The starting design was a nanobody of 118 residues, modelled with all three of its complementarity-determining regions (CDRs) against a DUF4431 domain-containing protein from Rhodanobacteraceae. Every structure and every effect on binding described here was computed by a predictive model, and none was measured.

Target sequence: MKTLALTASFVWLMSVPLTASAGTMKGEPKVISTDVCSVLKTPETFVNQVIRLRGLVYLGEDHMNISDKACPGQGIELVIKSDPVFKQKDVHHFYVQMNHQGRKGIATITGLFQSDPSPLTPYVLNIQHVKDVAPRK

Starting nanobody: EVQLVESGGGVVQPGRSLRLSCAASGFPIMLYTLHWVRQAPGKGLEWIGNISITGITKYNPSLKSLVTISRDDSTNTLYLQMNSLRAEDTAIYYCARSGQRGSAIGYWGKGTLVTVSS

Co-folded model of the target and the binder:
Amino acid sequence: MKTLALTASFVWLMSVPLTASAGTMKGEPKVISTDVCSVLKTPETFVNQVIRLRGLVYLGEDHMNISDKACPGQGIELVIKSDPVFKQKDVHHFYVQMNHQGRKGIATITGLFQSDPSPLTPYVLNIQHVKDVAPRK
Amino acid sequence: EVQLVESGGGVVQPGRSLRLSCAASGFPIMLYTLHWVRQAPGKGLEWIGNISITGITKYNPSLKSLVTISRDDSTNTLYLQMNSLRAEDTAIYYCARSGQRGSAIGYWGKGTLVTVSS
Repeated sequence: MKTLALTASFVWLMSVPLTASAGTMKGEPKVISTDVCSVLKTPETFVNQVIRLRGLVYLGEDHMNISDKACPGQGIELVIKSDPVFKQKDVHHFYVQMNHQGRKGIATITGLFQSDPSPLTPYVLNIQHVKDVAPRK
Repeated sequence: EVQLVESGGGVVQPGRSLRLSCAASGFPIMLYTLHWVRQAPGKGLEWIGNISITGITKYNPSLKSLVTISRDDSTNTLYLQMNSLRAEDTAIYYCARSGQRGSAIGYWGKGTLVTVSS
């Protein structure tokens, strides 16, 4: 005998206009300030986090990376995955400057650290912002 | 979305020069390696050369003295300059894009026909 509880509860719930407003999810993701060497030591702990770090950026023929002389090696591969981000003045200006002015520069990069395997490296830093650019002659 | 549209093909006399264009849309060309490839009638694909994200060009050694690849980042356009054209240069000419991080070619244009004929 299963005929009594369904209709009253359901109708009651439908008439309460508790708007979850279109949610202002307050929440810019936290930006973790770190450095190239710390990320390279335990990269898995930074995956899917927005990080900020400063280092030497090199623009090669088909890749870009950020490195730190304190931990010699290839550094962290940088990518610009979206057209809106490339069109931001800070990112666009930096990339154009790198292309025209010696392919090396020091910068502070904020971006999403992601697992994204390639022949060179299993991780990328997907650029969101660039600041404090200093040229390298 | 991602598109590559070649133009500038047509019938041209032997010994003349021709510049082909590739208009790119849906991506900024300075973020990707771009290639020119051709296919003569009844033949396989022949790689002509590429231009890297830093503007460094590489060429098929057999064509190196005959072609020049360039790009204009402000118009998002890739170019192929061809000189001293001969009948064996008759082909469909394609522009193509590699992915970021040195990946294989993933996008092709539809091609433009160049016919070298008296």

Residues are numbered sequentially along each chain, without an antibody scheme. In CDR1, Pro28, Met30 and Leu31 covered a largely hydrophobic target patch that included Ile80, Phe86, Tyr95 and Val96. In CDR2, Ser52, Ile53, Thr54 and Ile56 lay along the target segment from Leu59 to His63, and Lys58 formed a salt bridge with its Glu61. In CDR3, Gln100 hydrogen-bonded to the backbone of target Ile80, while Arg101 paired with target Glu77 and Asp116. Each variant was made from the best design so far, termed the parent, and compared with it.

## Lysine at position 30

Lysine in place of Met30 was predicted to destabilize the complex severely. The methionine had rested against target Phe86, Tyr95, Val96 and Asn99, whereas the variant could not be placed with confidence. The likely cause was the cost of burying a charge among mostly nonpolar side chains.

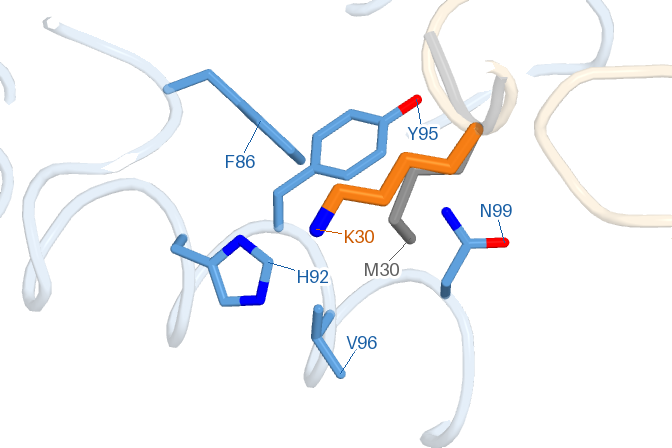
Lysine (orange) in place of Met30 (gray), overlaid on the parent's pose, with target Phe86, Tyr95, Val96 and Asn99 in blue. Only one of the repeated predictions is pictured each time, with dashes for its possible hydrogen bonds; the text follows the consensus of the predictions, so the two can differ.

## Positions 27 and 52

With leucine in place of Phe27 and aspartate in place of Ser52, predicted binding was much weaker, and no reliable pose emerged. Phe27 had made no consistent contact, but Ser52 had touched target Glu61, which an aspartate might repel. A disturbance of CDR1 by the leucine could not be excluded.

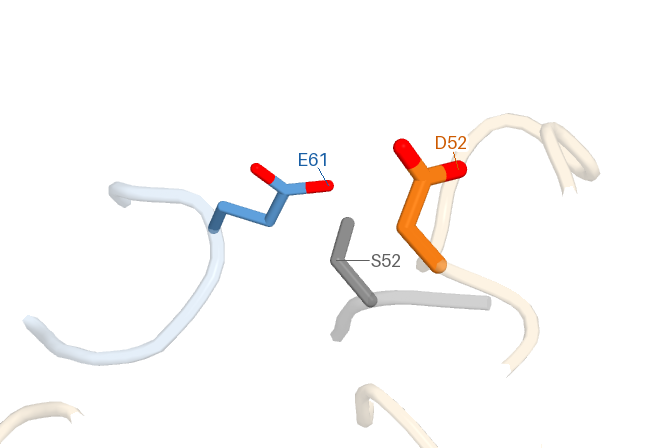
Aspartate in place of Ser52, beside target Glu61.

## Arginine at position 53

Arginine in place of Ile53 came out ahead in the prediction, and this variant became the parent. The arginine kept the isoleucine's packing against target Leu59 and His63 and exchanged its other contacts for hydrogen bonds to the backbone of target Gly60 and His63. Its long stem and polar tip probably suited a site offering both nonpolar surface and exposed backbone, outweighing a lost backbone bond between binder Arg101 and target Asp62.

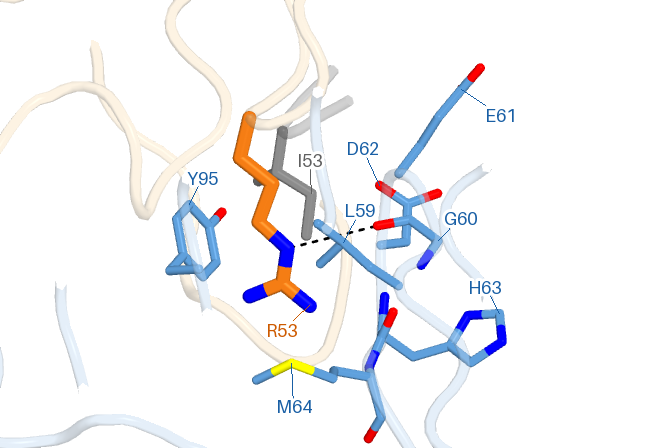
Arginine in place of Ile53, with target Leu59 to Met64 and Tyr95.

## Histidine at position 101

Histidine in place of Arg101 underperformed in silico. It hydrogen-bonded to target Asp116 and Ser118 and touched Val124, but the salt bridges to Glu77 and Asp116 and the contacts with Val79 and Thr121 were gone. A shorter, mostly neutral side chain apparently served this acidic site less well in this parent.

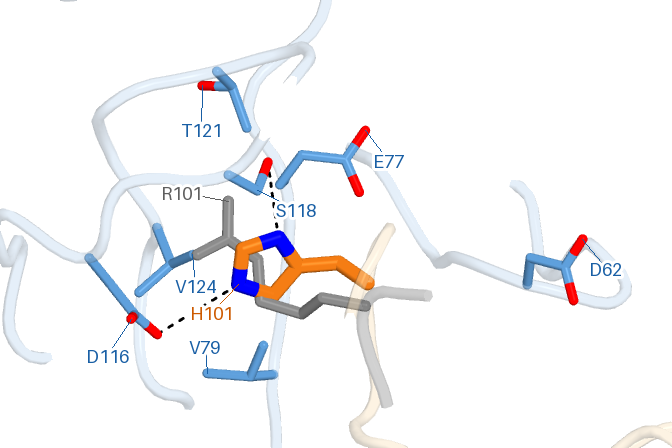
Histidine in place of Arg101, among target Glu77, Val79, Asp116, Ser118 and Val124.

## Positions 53 and 100

Serine in place of Arg53, together with valine in place of Gln100, greatly reduced predicted binding and left the pose uncertain. Serine lacks the reach with which arginine had engaged target Leu59, Gly60 and His63, and a valine side chain cannot hydrogen-bond to the backbone of target Ile80. Either loss could have been responsible.

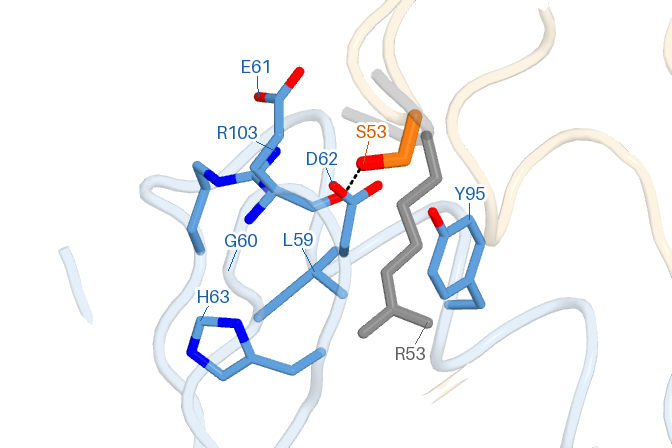
Serine in place of Arg53, with target Leu59 to His63, Tyr95 and Arg103.

## Serine at position 54

Predicted binding was weaker with serine in place of Thr54. The threonine had touched target Leu59 and Arg103, but serine reached only Arg103, and binder Arg53 lost its bond to the backbone of target His63. The threonine's methyl group therefore seemed to supply useful packing and perhaps to steady its neighbour.

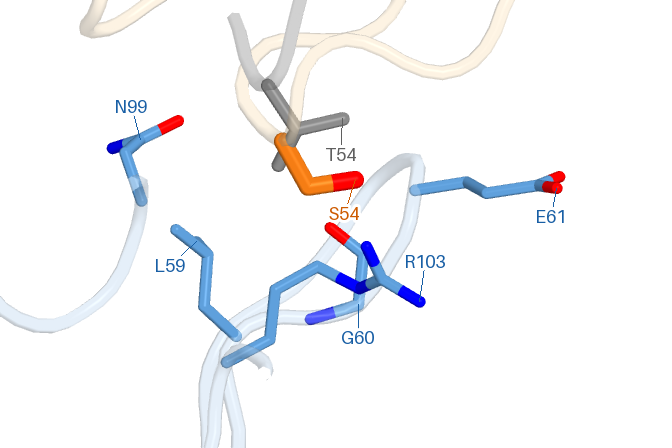
Serine in place of Thr54, near target Leu59 and Arg103.

## Proline at position 53

Proline in place of Arg53 came out far behind in the prediction, with no dependable pose. Its side chain cannot donate the hydrogen bonds that arginine had made to target Gly60 and His63, and its rigid ring may also have distorted CDR2.

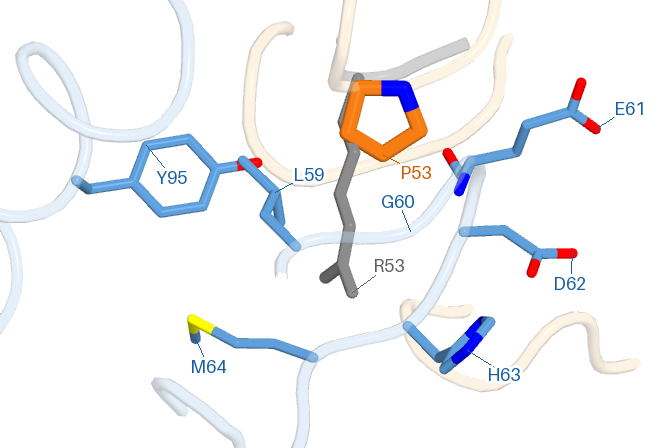
Proline in place of Arg53, with target Leu59 to Met64 and Tyr95.

## Positions 53 and 58

The variant with threonine in place of Arg53 and asparagine in place of Lys58 underperformed by a wide margin in silico. Its placement on the target was unresolved. It lacked both the arginine that had bonded to the target backbone and the lysine that had paired with target Glu61. Removing positive charge near an acidic loop was plausibly harmful, although the two effects could not be separated.

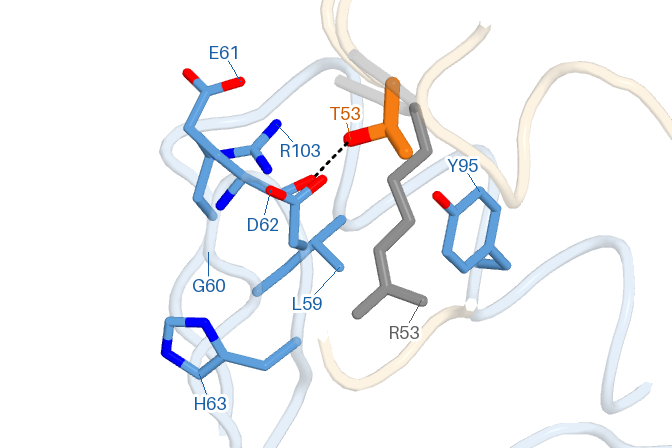
Threonine in place of Arg53, with target Leu59 to His63, Tyr95 and Arg103.

## Glutamate at position 53

Glutamate in place of Arg53 was predicted to destabilize the complex greatly, and no convincing arrangement was found. The mutation replaced a hydrogen-bond donor with a negative charge close to target Glu61 and Asp62, making repulsion a reasonable explanation.

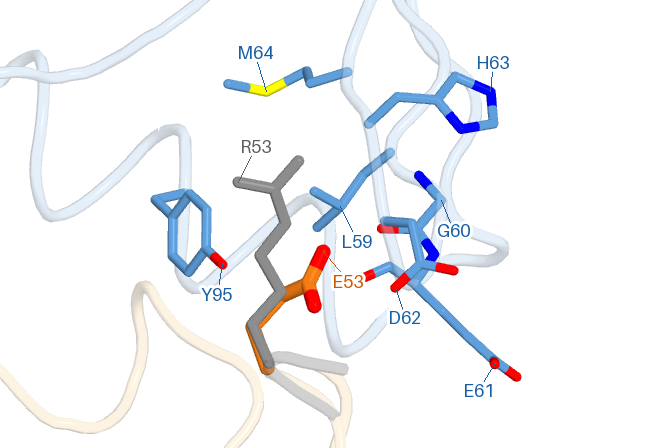
Glutamate in place of Arg53, overlaid on the parent's pose, with target Leu59 to Met64.

## Positions 33 and 54

Arginine in place of Thr33 and leucine in place of Thr54 together improved predicted binding, and both were carried forward. Thr33 had only grazed target Glu61, whereas Arg33 formed salt bridges with Glu61 and Asp62; binder Lys58 meanwhile lost its bridge to Glu61. Leu54 retained the contacts with target Leu59 and Arg103 and extended them to Gly60 and Glu61. Charge pairing and broader packing may both have helped, but neither mutation was tested alone.

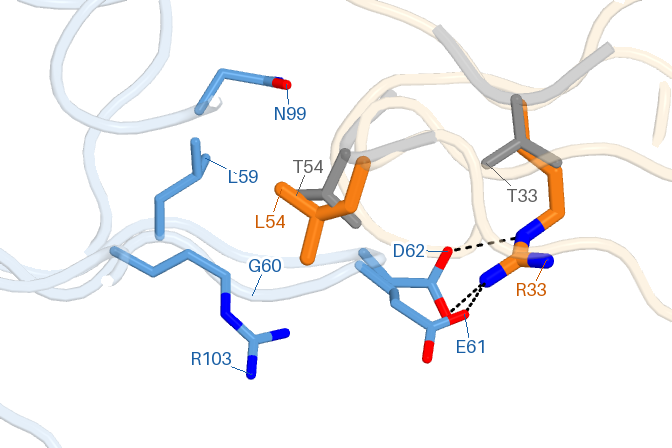
Arginine in place of Thr33 and leucine in place of Thr54, with target Leu59 to Asp62 and Arg103.

## Proline at position 103

Proline in place of binder Ser103 left predicted binding essentially unchanged, so the parent was retained. Neither residue engaged the target consistently, and a new contact between binder Gln100 and target Val79 brought no evident benefit.

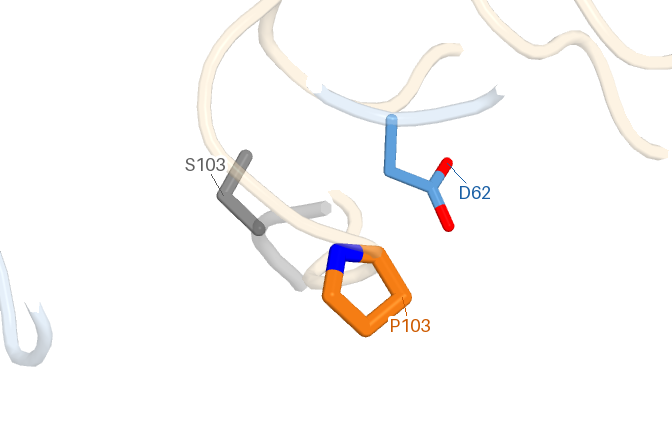
Proline in place of Ser103, with the parent overlaid on the new pose and target Asp62 shown.

## Positions 34 and 103

Methionine in place of Leu34, combined with proline in place of Ser103, came out about level in the prediction and was not kept. Neither position held a lasting contact with the target before or after mutation.

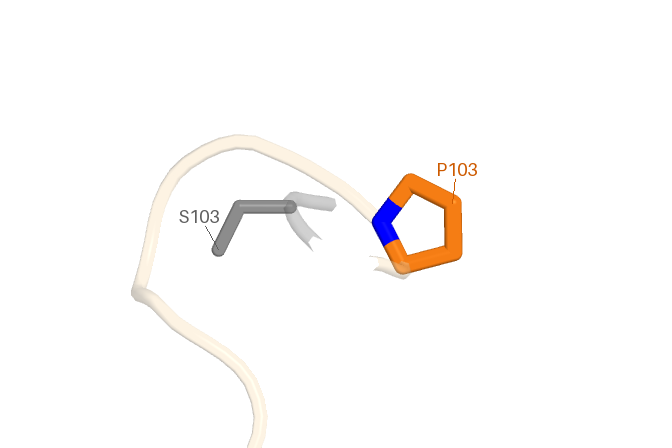
Proline in place of Ser103, with the parent overlaid on the new pose.

## Positions 28 and 101

With serine in place of Pro28 and histidine in place of Arg101, the variant outperformed the parent in silico and succeeded it. Ser28 preserved the contact with target Phe86 and added side-chain and backbone hydrogen bonds to Asp83. His101 gave up the arginine's salt bridges and its bonds to target Thr121, but lay against Glu77, Val79, Ser118 and Val124 and hydrogen-bonded to Asp116 and Ser118. Binder Gln100 also gained contact with target Val79.

Because histidine alone had been unfavourable, the bonds to Asp83 were a tempting explanation. However, the parent had since changed and the histidine now packed more extensively, so the gain could be assigned only to the pair.

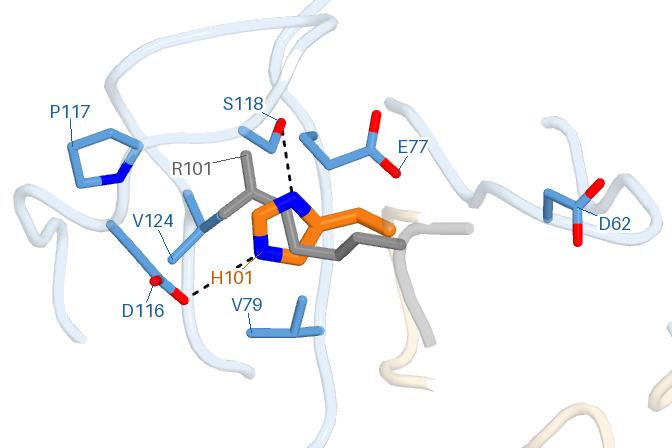
Histidine in place of Arg101, among target Glu77, Val79, Asp116, Ser118 and Val124.

## Position 103 revisited

In the new parent, proline in place of Ser103 made no appreciable difference to predicted binding and was not adopted. The position still lacked a stable contact, while binder His101 traded its packing against target Ser118 for a backbone hydrogen bond to that residue.

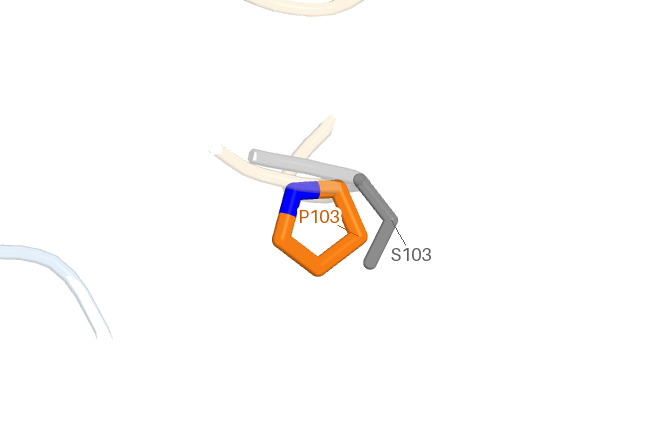
Proline in place of binder Ser103.

## Alanine at position 106

Alanine in place of Gly106 roughly matched the parent in silico, and the glycine stayed. Neither residue made sustained contact with the target. Binder His101 lost its hydrogen bond and packing with target Ser118, which suggested that these contributed little.

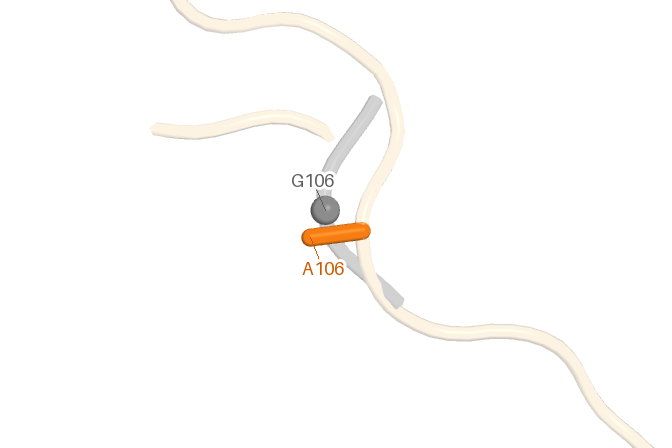
Alanine in place of binder Gly106.

## Threonine at position 56

With threonine in place of Ile56, predicted binding was about the same, and the parent was kept. A hydrogen bond replaced the packing against target Glu61, and binder Ser52 gained another to that residue. These gains may have been offset by the loss of binder Arg33's salt bridge to Glu61 and binder Arg53's bond to the backbone of target Gly60.

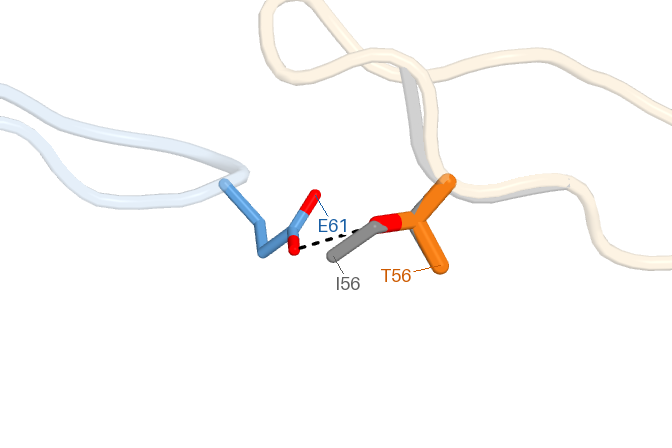
Threonine in place of Ile56 beside target Glu61, with the parent overlaid on the new pose.

## The final design and the target's preferences

The best design carried Ser28, Arg33, Arg53, Leu54 and His101. It came out far ahead of the starting nanobody in the prediction, and its interface was modelled with confidence.

Final nanobody: EVQLVESGGGVVQPGRSLRLSCAASGFSIMLYRLHWVRQAPGKGLEWIGNISRLGITKYNPSLKSLVTISRDDSTNTLYLQMNSLRAEDTAIYYCARSGQHGSAIGYWGKGTLVTVSS

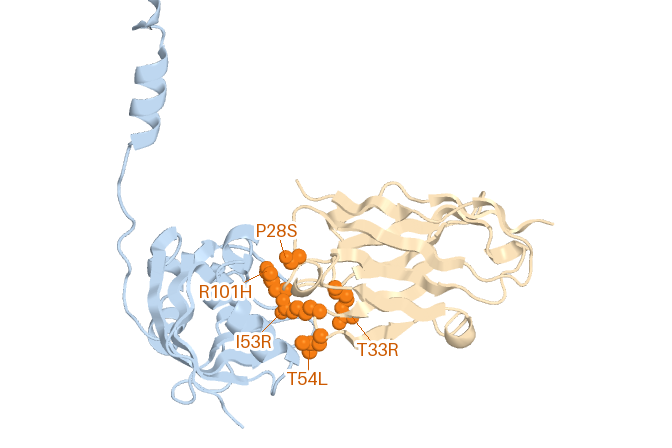
The final complex, with the target in pale blue, the binder in pale orange and the side chains that differ from the start as orange spheres.

The predictions favoured a binder that engaged three target regions. At the patch around target Phe86 and Tyr95, the best design kept nonpolar Met30 and Leu31, with a small hydrogen-bonding residue at position 28 reaching target Asp83. Along target Leu59 to His63, arginine at binder position 53 was the only gain isolated by a single mutation, while a positive residue at 33 and a larger nonpolar one at 54 were favoured jointly. Around target Val79, Ile80 and Asp116, the interface rested on Gln100 and on a residue at 101 able both to pack and to hydrogen-bond, either arginine or, in the final context, histidine.

The mutations tried at binder positions 34, 56, 103 and 106 made little difference. The predictions argued against lysine at 30, proline or glutamate at 53, and shrinking position 54 to serine. Small polar residues at 53 and aspartate at 52 also appeared best avoided, although each was seen only alongside a second mutation.